# Nanobody substitutions against dynein light chain roadblock

Target, the eukaryotic dynein light chain roadblock: MSDFEETIRRLQSEKGVVGIIVVDSAGRVIHSTIDSDATQSHTAFLQQLCEKTKASIRELDSSNDLTFLRLRTKKNEIMIAPDKDHVIMVIKDLS

Starting nanobody, numbered sequentially along the chain: QVQLVESGGGSAQPGGSLRLSCAVSGSLKGLVLAGWFRQAPGKQRELVARIFSYDDTTNYADSVKGRFTISRDNGWNTVYLQSNSLKPEDSAVYYCNVYYSKSPLFSFDKYWGQGTQVTVSS

Computed backbone of the complex, before any changes:
Amino acid sequence: MSDFEETIRRLQSEKGVVGIIVVDSAGRVIHSTIDSDATQSHTAFLQQLCEKTKASIRELDSSNDLTFLRLRTKKNEIMIAPDKDHVIMVIKDLS
Amino acid sequence: QVQLVESGGGSAQPGGSLRLSCAVSGSLKGLVLAGWFRQAPGKQRELVARIFSYDDTTNYADSVKGRFTISRDNGWNTVYLQSNSLKPEDSAVYYCNVYYSKSPLFSFDKYWGQGTQVTVSS
Repeated sequence: MSDFEETIRRLQSEKGVVGIIVVDSAGRVIHSTIDSDATQSHTAFLQQLCEKTKASIRELDSSNDLTFLRLRTKKNEIMIAPDKDHVIMVIKDLS
Repeated sequence: QVQLVESGGGSAQPGGSLRLSCAVSGSLKGLVLAGWFRQAPGKQRELVARIFSYDDTTNYADSVKGRFTISRDNGWNTVYLQSNSLKPEDSAVYYCNVYYSKSPLFSFDKYWGQGTQVTVSS
């Protein structure tokens, strides 16, 4: 059985991964490897970013949809990926 | 504020063992993971081992797998690195580090110890 704990453990083995957050279709947190206060603030920010990006893609092509978002900054890489009925958010430290 | 104090470094013969300790003082709220890095002269600092607070998942550098074990006490007051089957290539300054989640952005607070020297003779 592929469950979120196995997926989280695989992602935790990726170089630089420091945080993993899984949310459901309603945006509620299912799993998080970081504390609840930080989870809440990170999730709110990333959900807003994801929704604005989805809207932009639909504006460019209404028959298209966002399936993967990767942001790389000087210090971090953030990956946001749908996984069935959930969204997985991965935070990497590049420094 | 979090402070880290390493101990347990020193000299060993090839095939020997050392147990490094990292005393963690301060609040544990927001602790995400702890790890050990090492740096040999003229080389970049490299990850040796890390352990996640969420589920105790561990990761190791390929060069130490099967020989080194990272662990912690129940309260996360001390993080250990049991270093077995030591080789001259393991000689380095070993640093304990911890990551704390930080609101509101993507950043994490990183804390480092002062380092402890491990020297494996030939």

All structures and binding outcomes described here were computed, not measured.

## Design 1

The nanobody substitutions p.Val32Thr/p.Leu105Gly were predicted to improve binding. In CDR1, Thr32 packed against target Ile34 as valine had. In CDR3, Leu105 had only grazed target His42, whereas Gly105 formed backbone hydrogen bonds with target Ser41 and His42. Losing the side chain may have let the loop settle against this helix. Nanobody Lys29 also gained a salt bridge to target Asp35. Both substitutions were carried forward.

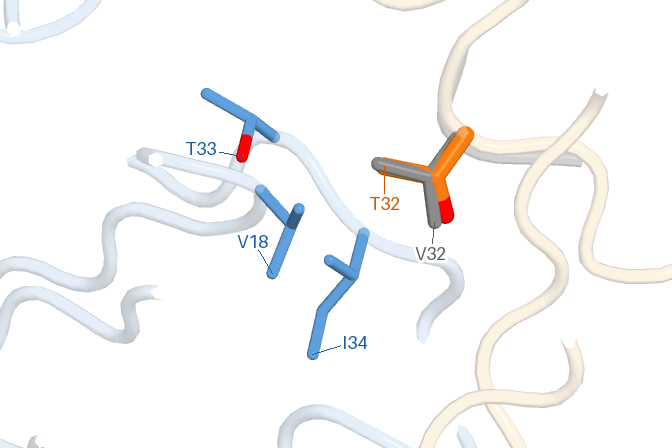
p.Val32Thr beside target Val18, Thr33 and Ile34, with the old side chain gray, the new one orange and target residues blue. These views use one predicted model apiece and draw its polar contacts as dashes; the text counts only contacts that most of the models share.

## Design 2

With p.Tyr99Ala/p.Gly105Thr/p.Ser107Asp, the nanobody was far less likely to bind than the best design so far, by the model. No reliable complex emerged. Alanine could reproduce neither Tyr99's packing on target Val18 and Asp93 nor its hydrogen bond to Asp93, and threonine may have crowded the backbone contacts at position 105. The individual effects could not be separated.

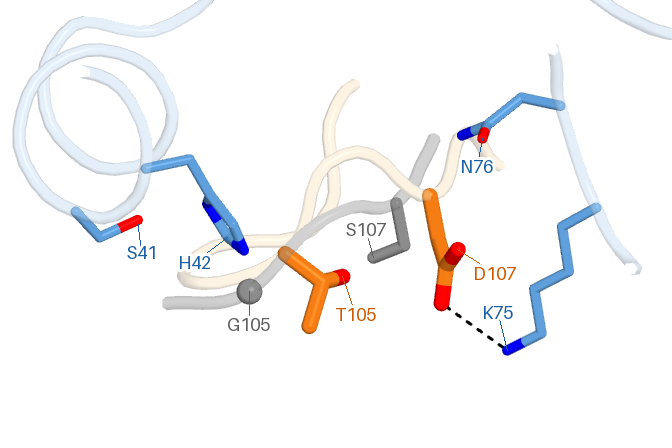
p.Gly105Thr/p.Ser107Asp near target Ser41, His42, Lys75 and Asn76.

## Design 3

Predicted affinity fell sharply with p.Gly30Phe/p.Gly105Asn/p.Phe106Asp/p.Ser107Asp, and the nanobody's placement became uncertain. Phe106 had rested on target His42, Leu46 and Ile78, a largely nonpolar patch where burying a carboxylate would be costly. That was one plausible cause, alongside the loss of Gly105. Nanobody Gly30 and Ser107 had made only marginal contact.

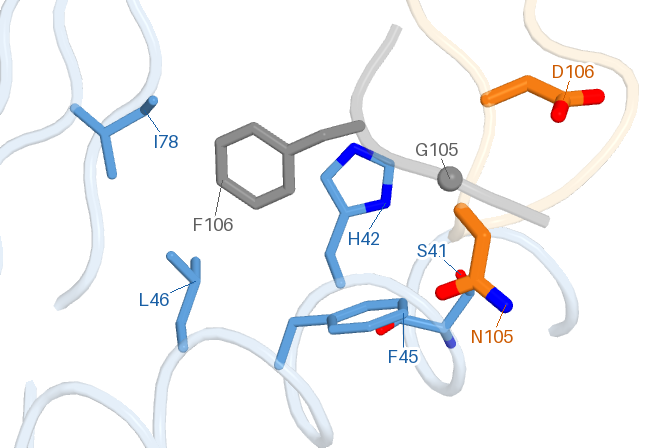
p.Phe106Asp/p.Gly105Asn laid onto the earlier pose, near target Ser41, His42, Phe45, Leu46 and Ile78.

## Design 4

The pair p.Asn59Ser/p.Ser103Asn was predicted to impair binding. In CDR2, Ser59 preserved the packing on target Ser13. In CDR3, Ser103 had fitted against target Asp37 and Ala38, hydrogen-bonding to the Asp37 backbone; the longer asparagine bonded to target Ser41 instead. Nanobody Lys29 lost its Asp35 salt bridge, and Ser101 its packing on target Ile34. The new bond apparently did not make up for these losses.

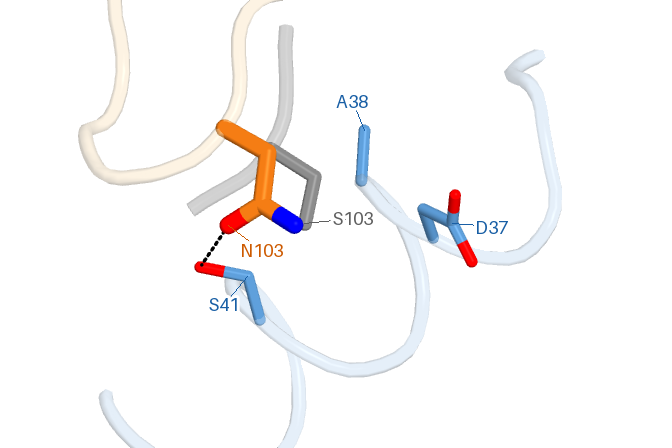
p.Ser103Asn beside target Asp37, Ala38 and Ser41.

## Design 5

After p.Phe52Ile/p.Asp55Asn/p.Asn59Pro/p.Tyr99Asp, predicted binding was greatly reduced. The complex could not be modelled with confidence. In CDR2, Phe52 had packed on target Gln12, Asp55 had paired with target Arg9, and Asn59 had touched target Ser13. Proline may have distorted the nanobody backbone, while aspartate at position 99 would have brought a like charge toward target Asp93.

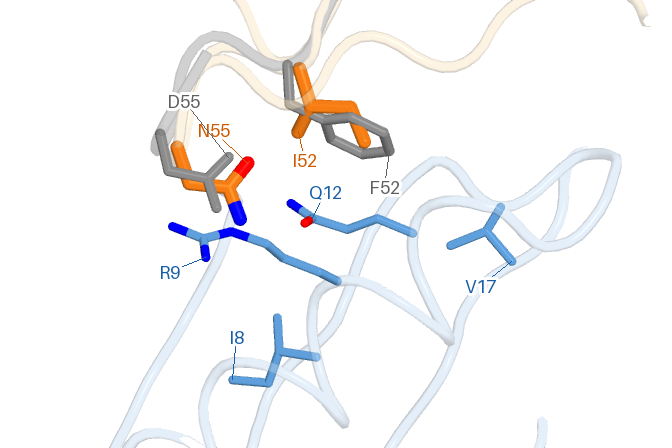
p.Phe52Ile/p.Asp55Asn laid onto the earlier pose, near target Ile8, Arg9, Gln12 and Val17.

## Design 6

The variant p.Tyr54Trp/p.Asp55Gly/p.Ser103His was predicted to bind much more weakly. It had no dependable pose. Tyr54 had hydrogen-bonded to target His31 and lain against Ser32 and Thr33, while Asp55 had engaged target Arg9 and Gln12. Glycine removed the latter side chain, and the larger rings at positions 54 and 103 may have been difficult to accommodate.

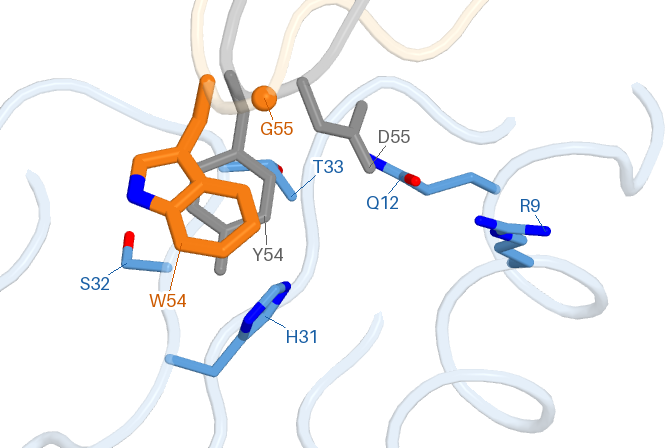
p.Tyr54Trp/p.Asp55Gly near target Arg9, Gln12, His31, Ser32 and Thr33.

## Design 7

Predicted affinity decreased with p.Leu33Trp/p.Ser101Asp/p.Lys102Tyr/p.Lys110Arg. The nanobody adopted a different pose, in which neither new aromatic residue made steady contact. Leu33 had packed on target Val18, and Ser101 had hydrogen-bonded to target Asp35, a partner that aspartate would tend to repel. Asp101 now paired with target Arg70, and Arg110 with target Glu14 in place of Asp93. Each also lay near a like charge, target Glu77 and Lys92 respectively, which may have offset the new salt bridges.

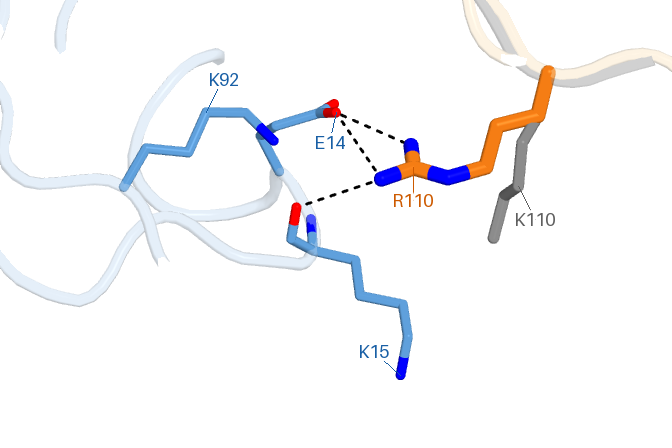
p.Lys110Arg near target Glu14, Lys15 and Lys92, with the old binder laid onto the new pose.

## Design 8

By the model, p.Thr32Ile/p.Lys102Arg/p.Phe108Leu made the nanobody less likely to bind. Ile32 still packed on target Ile34, and Arg102 found no stable partner. Phe108 had spanned target Val18, Ile34 and Ile91, but leucine reached only Val18, suggesting incomplete coverage of this hydrophobic surface. The salt bridge from nanobody Lys29 to target Asp35 was also lost.

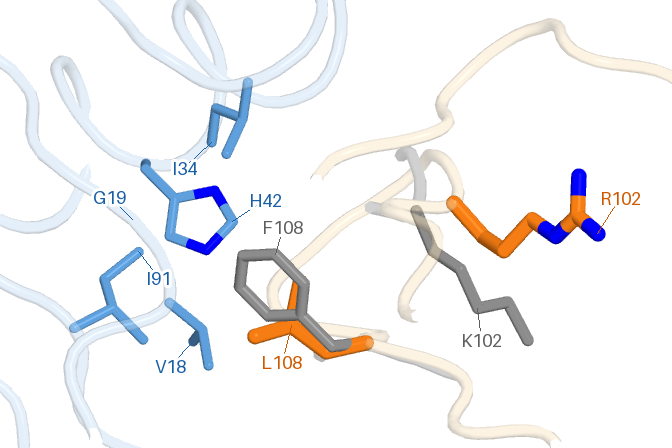
p.Phe108Leu/p.Lys102Arg near target Val18, Gly19, Ile34, His42 and Ile91.

## Design 9

The substitutions p.Phe52Trp/p.Phe106Ile/p.Phe108Met were predicted to improve binding greatly. Where Phe52 had packed only on target Gln12, tryptophan extended over Val17, Val18 and Thr33 and hydrogen-bonded to the Gln12 backbone. An indole offers both a broader face and an NH donor, which suited this mixed surface.

Ile106 packed on target His42 and Ile78 and made a backbone hydrogen bond to His42. Flexible Met108 retained the reach to target Val18, Ile34 and Ile91 that leucine had lacked. No substitution was tested alone, and all three were carried forward.

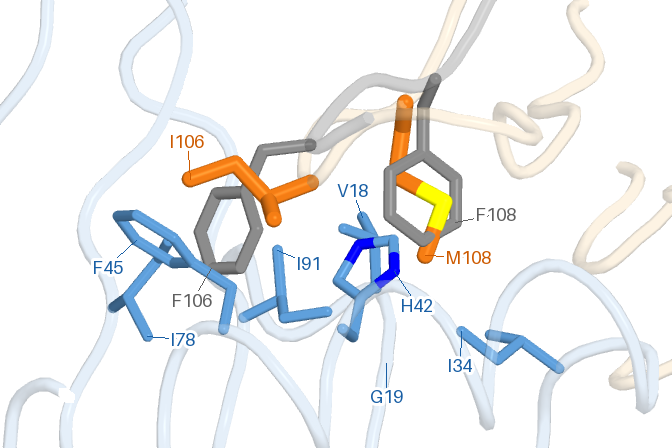
p.Phe106Ile/p.Phe108Met near target Val18, Ile34, His42, Phe45, Ile78 and Ile91.

## Design 10

Relative to the best design so far, p.Arg50Lys/p.Trp52Glu/p.Tyr99Arg/p.Asp109Arg sharply reduced predicted binding. No credible pose remained. Arg50 had hydrogen-bonded to the backbone of target Gln12, Glu14 and Val17, an arrangement that lysine, despite its equal charge, would struggle to match. Charged residues also replaced the packing rings of Trp52 and Tyr99, and position 109 lay near the positive target Lys75.

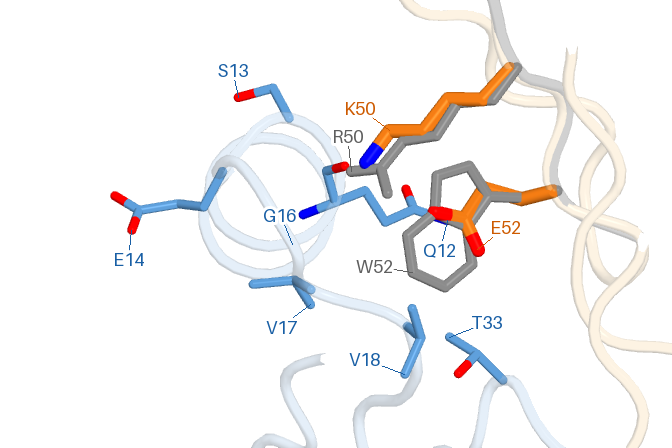
p.Trp52Glu/p.Arg50Lys laid onto the earlier pose, near target Gln12, Glu14, Val17, Val18 and Thr33.

## Design 11

Predicted affinity increased with p.Leu33Val/p.Asp55Asn/p.Lys102Leu/p.Ser107Gly. Val33 kept the packing on target Val18, and Asn55 the hydrogen bond to target Gln12. Lys102 had sat close to target Lys75, so neutral leucine probably relieved repulsion while making little contact itself. Gly107 gave up serine's packing on Lys75 and took over backbone bonding to target His42 from nanobody residues 105 and 106. Elsewhere, Thr32 gained a hydrogen bond to the target Val18 backbone, and Trp52 reached target Ile20. All four substitutions were retained.

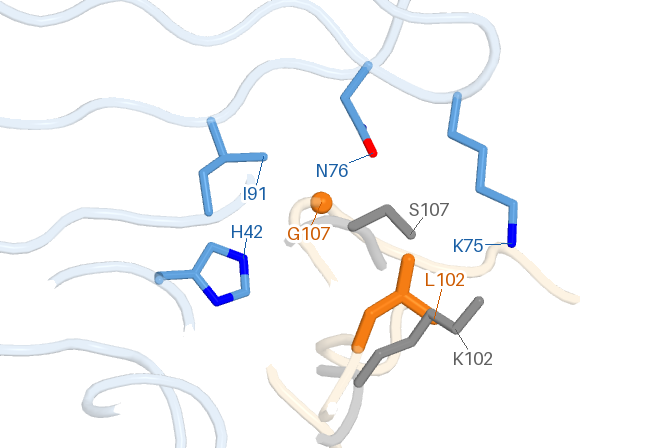
p.Ser107Gly/p.Lys102Leu near target His42, Lys75, Asn76 and Ile91.

## Design 12

The nanobody carrying p.Trp52Leu/p.Ser53Arg was predicted to bind more weakly than the best design so far. Leucine only brushed target Gln12, giving up tryptophan's backbone hydrogen bond and its packing across target Val17 to Ile20 and Thr33. Arg53 found no lasting contact, and nanobody Tyr54 lost its bond to target His31. The surface left uncovered at position 52 offered the likeliest explanation.

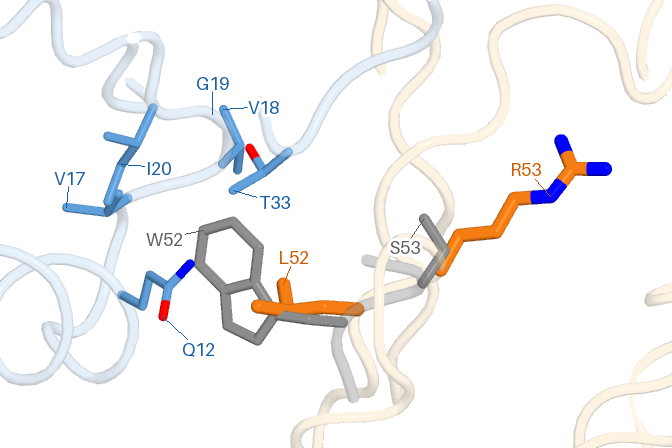
p.Trp52Leu/p.Ser53Arg near target Gln12, Val17, Val18, Ile20 and Thr33.

## Design 13

With p.Tyr54Ala/p.Ser103Thr/p.Pro104Arg, predicted binding was essentially unchanged. Ala54 still touched target Thr33 but lost tyrosine's contacts with His31 and Ser32. Thr103 preserved the packing on target Asp37 and Ala38 and made a backbone bond to Ser41, while nanobody Gly105 lost its own. Position 104 had no steady contact before or after. Tyr54 thus seemed dispensable in this combination, but the substitutions were not kept.

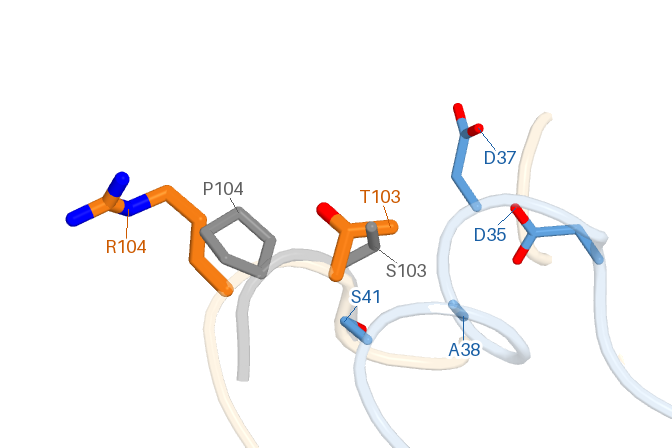
p.Ser103Thr/p.Pro104Arg near target Asp35, Asp37, Ala38 and Ser41.

## Design 14

The combination p.Arg50Gln/p.Tyr54Asn/p.Tyr99Phe/p.Ser103Gly was predicted to impair binding severely. The model could not place the nanobody reliably. Glutamine lacked the reach and multiple donors that Arg50 had presented to the target backbone, and phenylalanine lacked the hydroxyl for bonding to target Asp93. Since positions 54 and 103 had just tolerated other replacements, positions 50 and 99 were the stronger suspects.

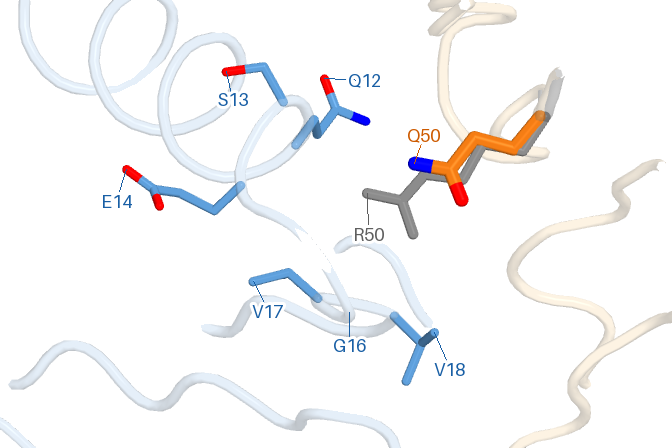
p.Arg50Gln laid onto the earlier pose, near target Gln12, Ser13, Glu14, Gly16 and Val17.

## Design 15

The variant p.Tyr99Phe/p.Leu102Asp/p.Gly105Ala/p.Met108Ile was much less likely to bind, by the model. None of the substituted CDR3 residues held a steady contact. Gone were Tyr99's bond to target Asp93, Gly105's to Ser41, and Met108's packing on Val18 and Ile91 and backbone bond to Asn76. CDR1 contacts with target Val18, Ile34 and Asp35 also disappeared. Even modest side-chain changes may together have unseated the loop, though no single cause could be assigned.

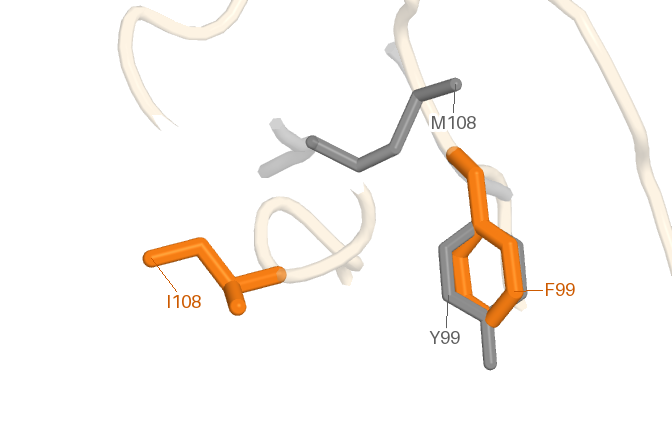
p.Met108Ile/p.Tyr99Phe with the old binder laid onto the new pose and no target residue close enough to be drawn.

## Design 16

Predicted affinity dropped steeply with p.Thr32Ile/p.Arg50Leu/p.Thr57Leu, which yielded no trustworthy complex. Each substitution replaced a hydrogen-bonding side chain with a hydrocarbon. Thr32 had bonded to the target Val18 backbone, Arg50 to the backbone of Gln12, Glu14 and Val17, and Thr57 to target Arg9 and Gln12. Covering these polar groups without satisfying them would probably have been costly.

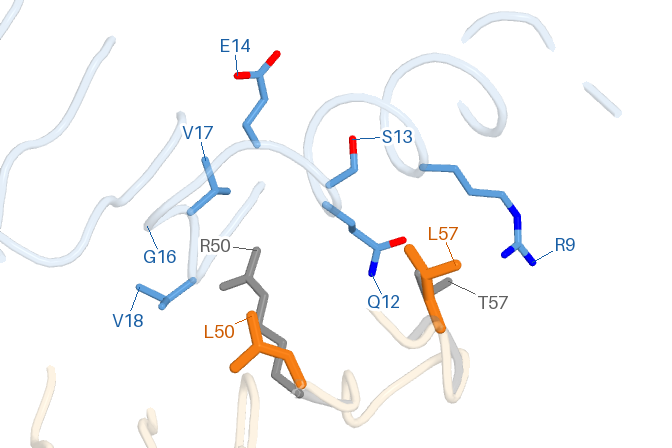
p.Arg50Leu/p.Thr57Leu laid onto the earlier pose, near target Arg9, Gln12, Glu14 and Val17.

## What the predictions favored

Design 11, which incorporated the substitutions of designs 1 and 9, was the best overall. It had a confidently modelled interface and was predicted to bind far more tightly than the starting nanobody.

Final nanobody: QVQLVESGGGSAQPGGSLRLSCAVSGSLKGLTVAGWFRQAPGKQRELVARIWSYNDTTNYADSVKGRFTISRDNGWNTVYLQSNSLKPEDSAVYYCNVYYSLSPGIGMDKYWGQGTQVTVSS

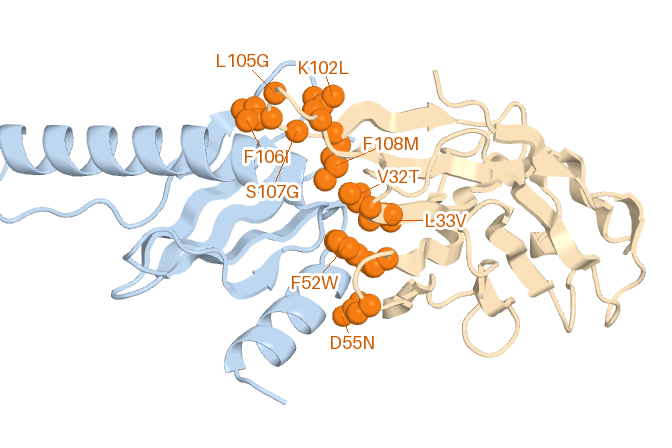
The final complex, with the target pale blue, the nanobody pale orange and side chains that differ from the start as orange spheres.

Around target Gln12 to Ile20, the predictions favored backbone hydrogen bonding combined with broad packing, supplied by nanobody Arg50 and Trp52 and supported by the hydroxyls of Thr32 and Thr57. Nanobody Tyr99 bridged the nonpolar Val18 and acidic Asp93 of the target. Every design that replaced Arg50 or Tyr99 fared far worse, although always with other substitutions present.

The target's hydrophobic surfaces were best matched by Met108 against Val18 and Ile91, and Ile106 against His42, Phe45 and Ile78. Glycines at nanobody positions 105 and 107 appeared to bring the backbone close to target Ser41 and His42, with a small residue at 103 beside target Ala38. Charges were complementary in the final model: nanobody Lys29 met target Asp35 and Asp37, Asp109 met Lys75, and Lys110 met Asp93.

The predictions argued against shrinking Trp52, placing charges on the hydrophobic patches, bringing like charges together, or exchanging hydrogen-bond donors for nonpolar side chains where they met the target backbone.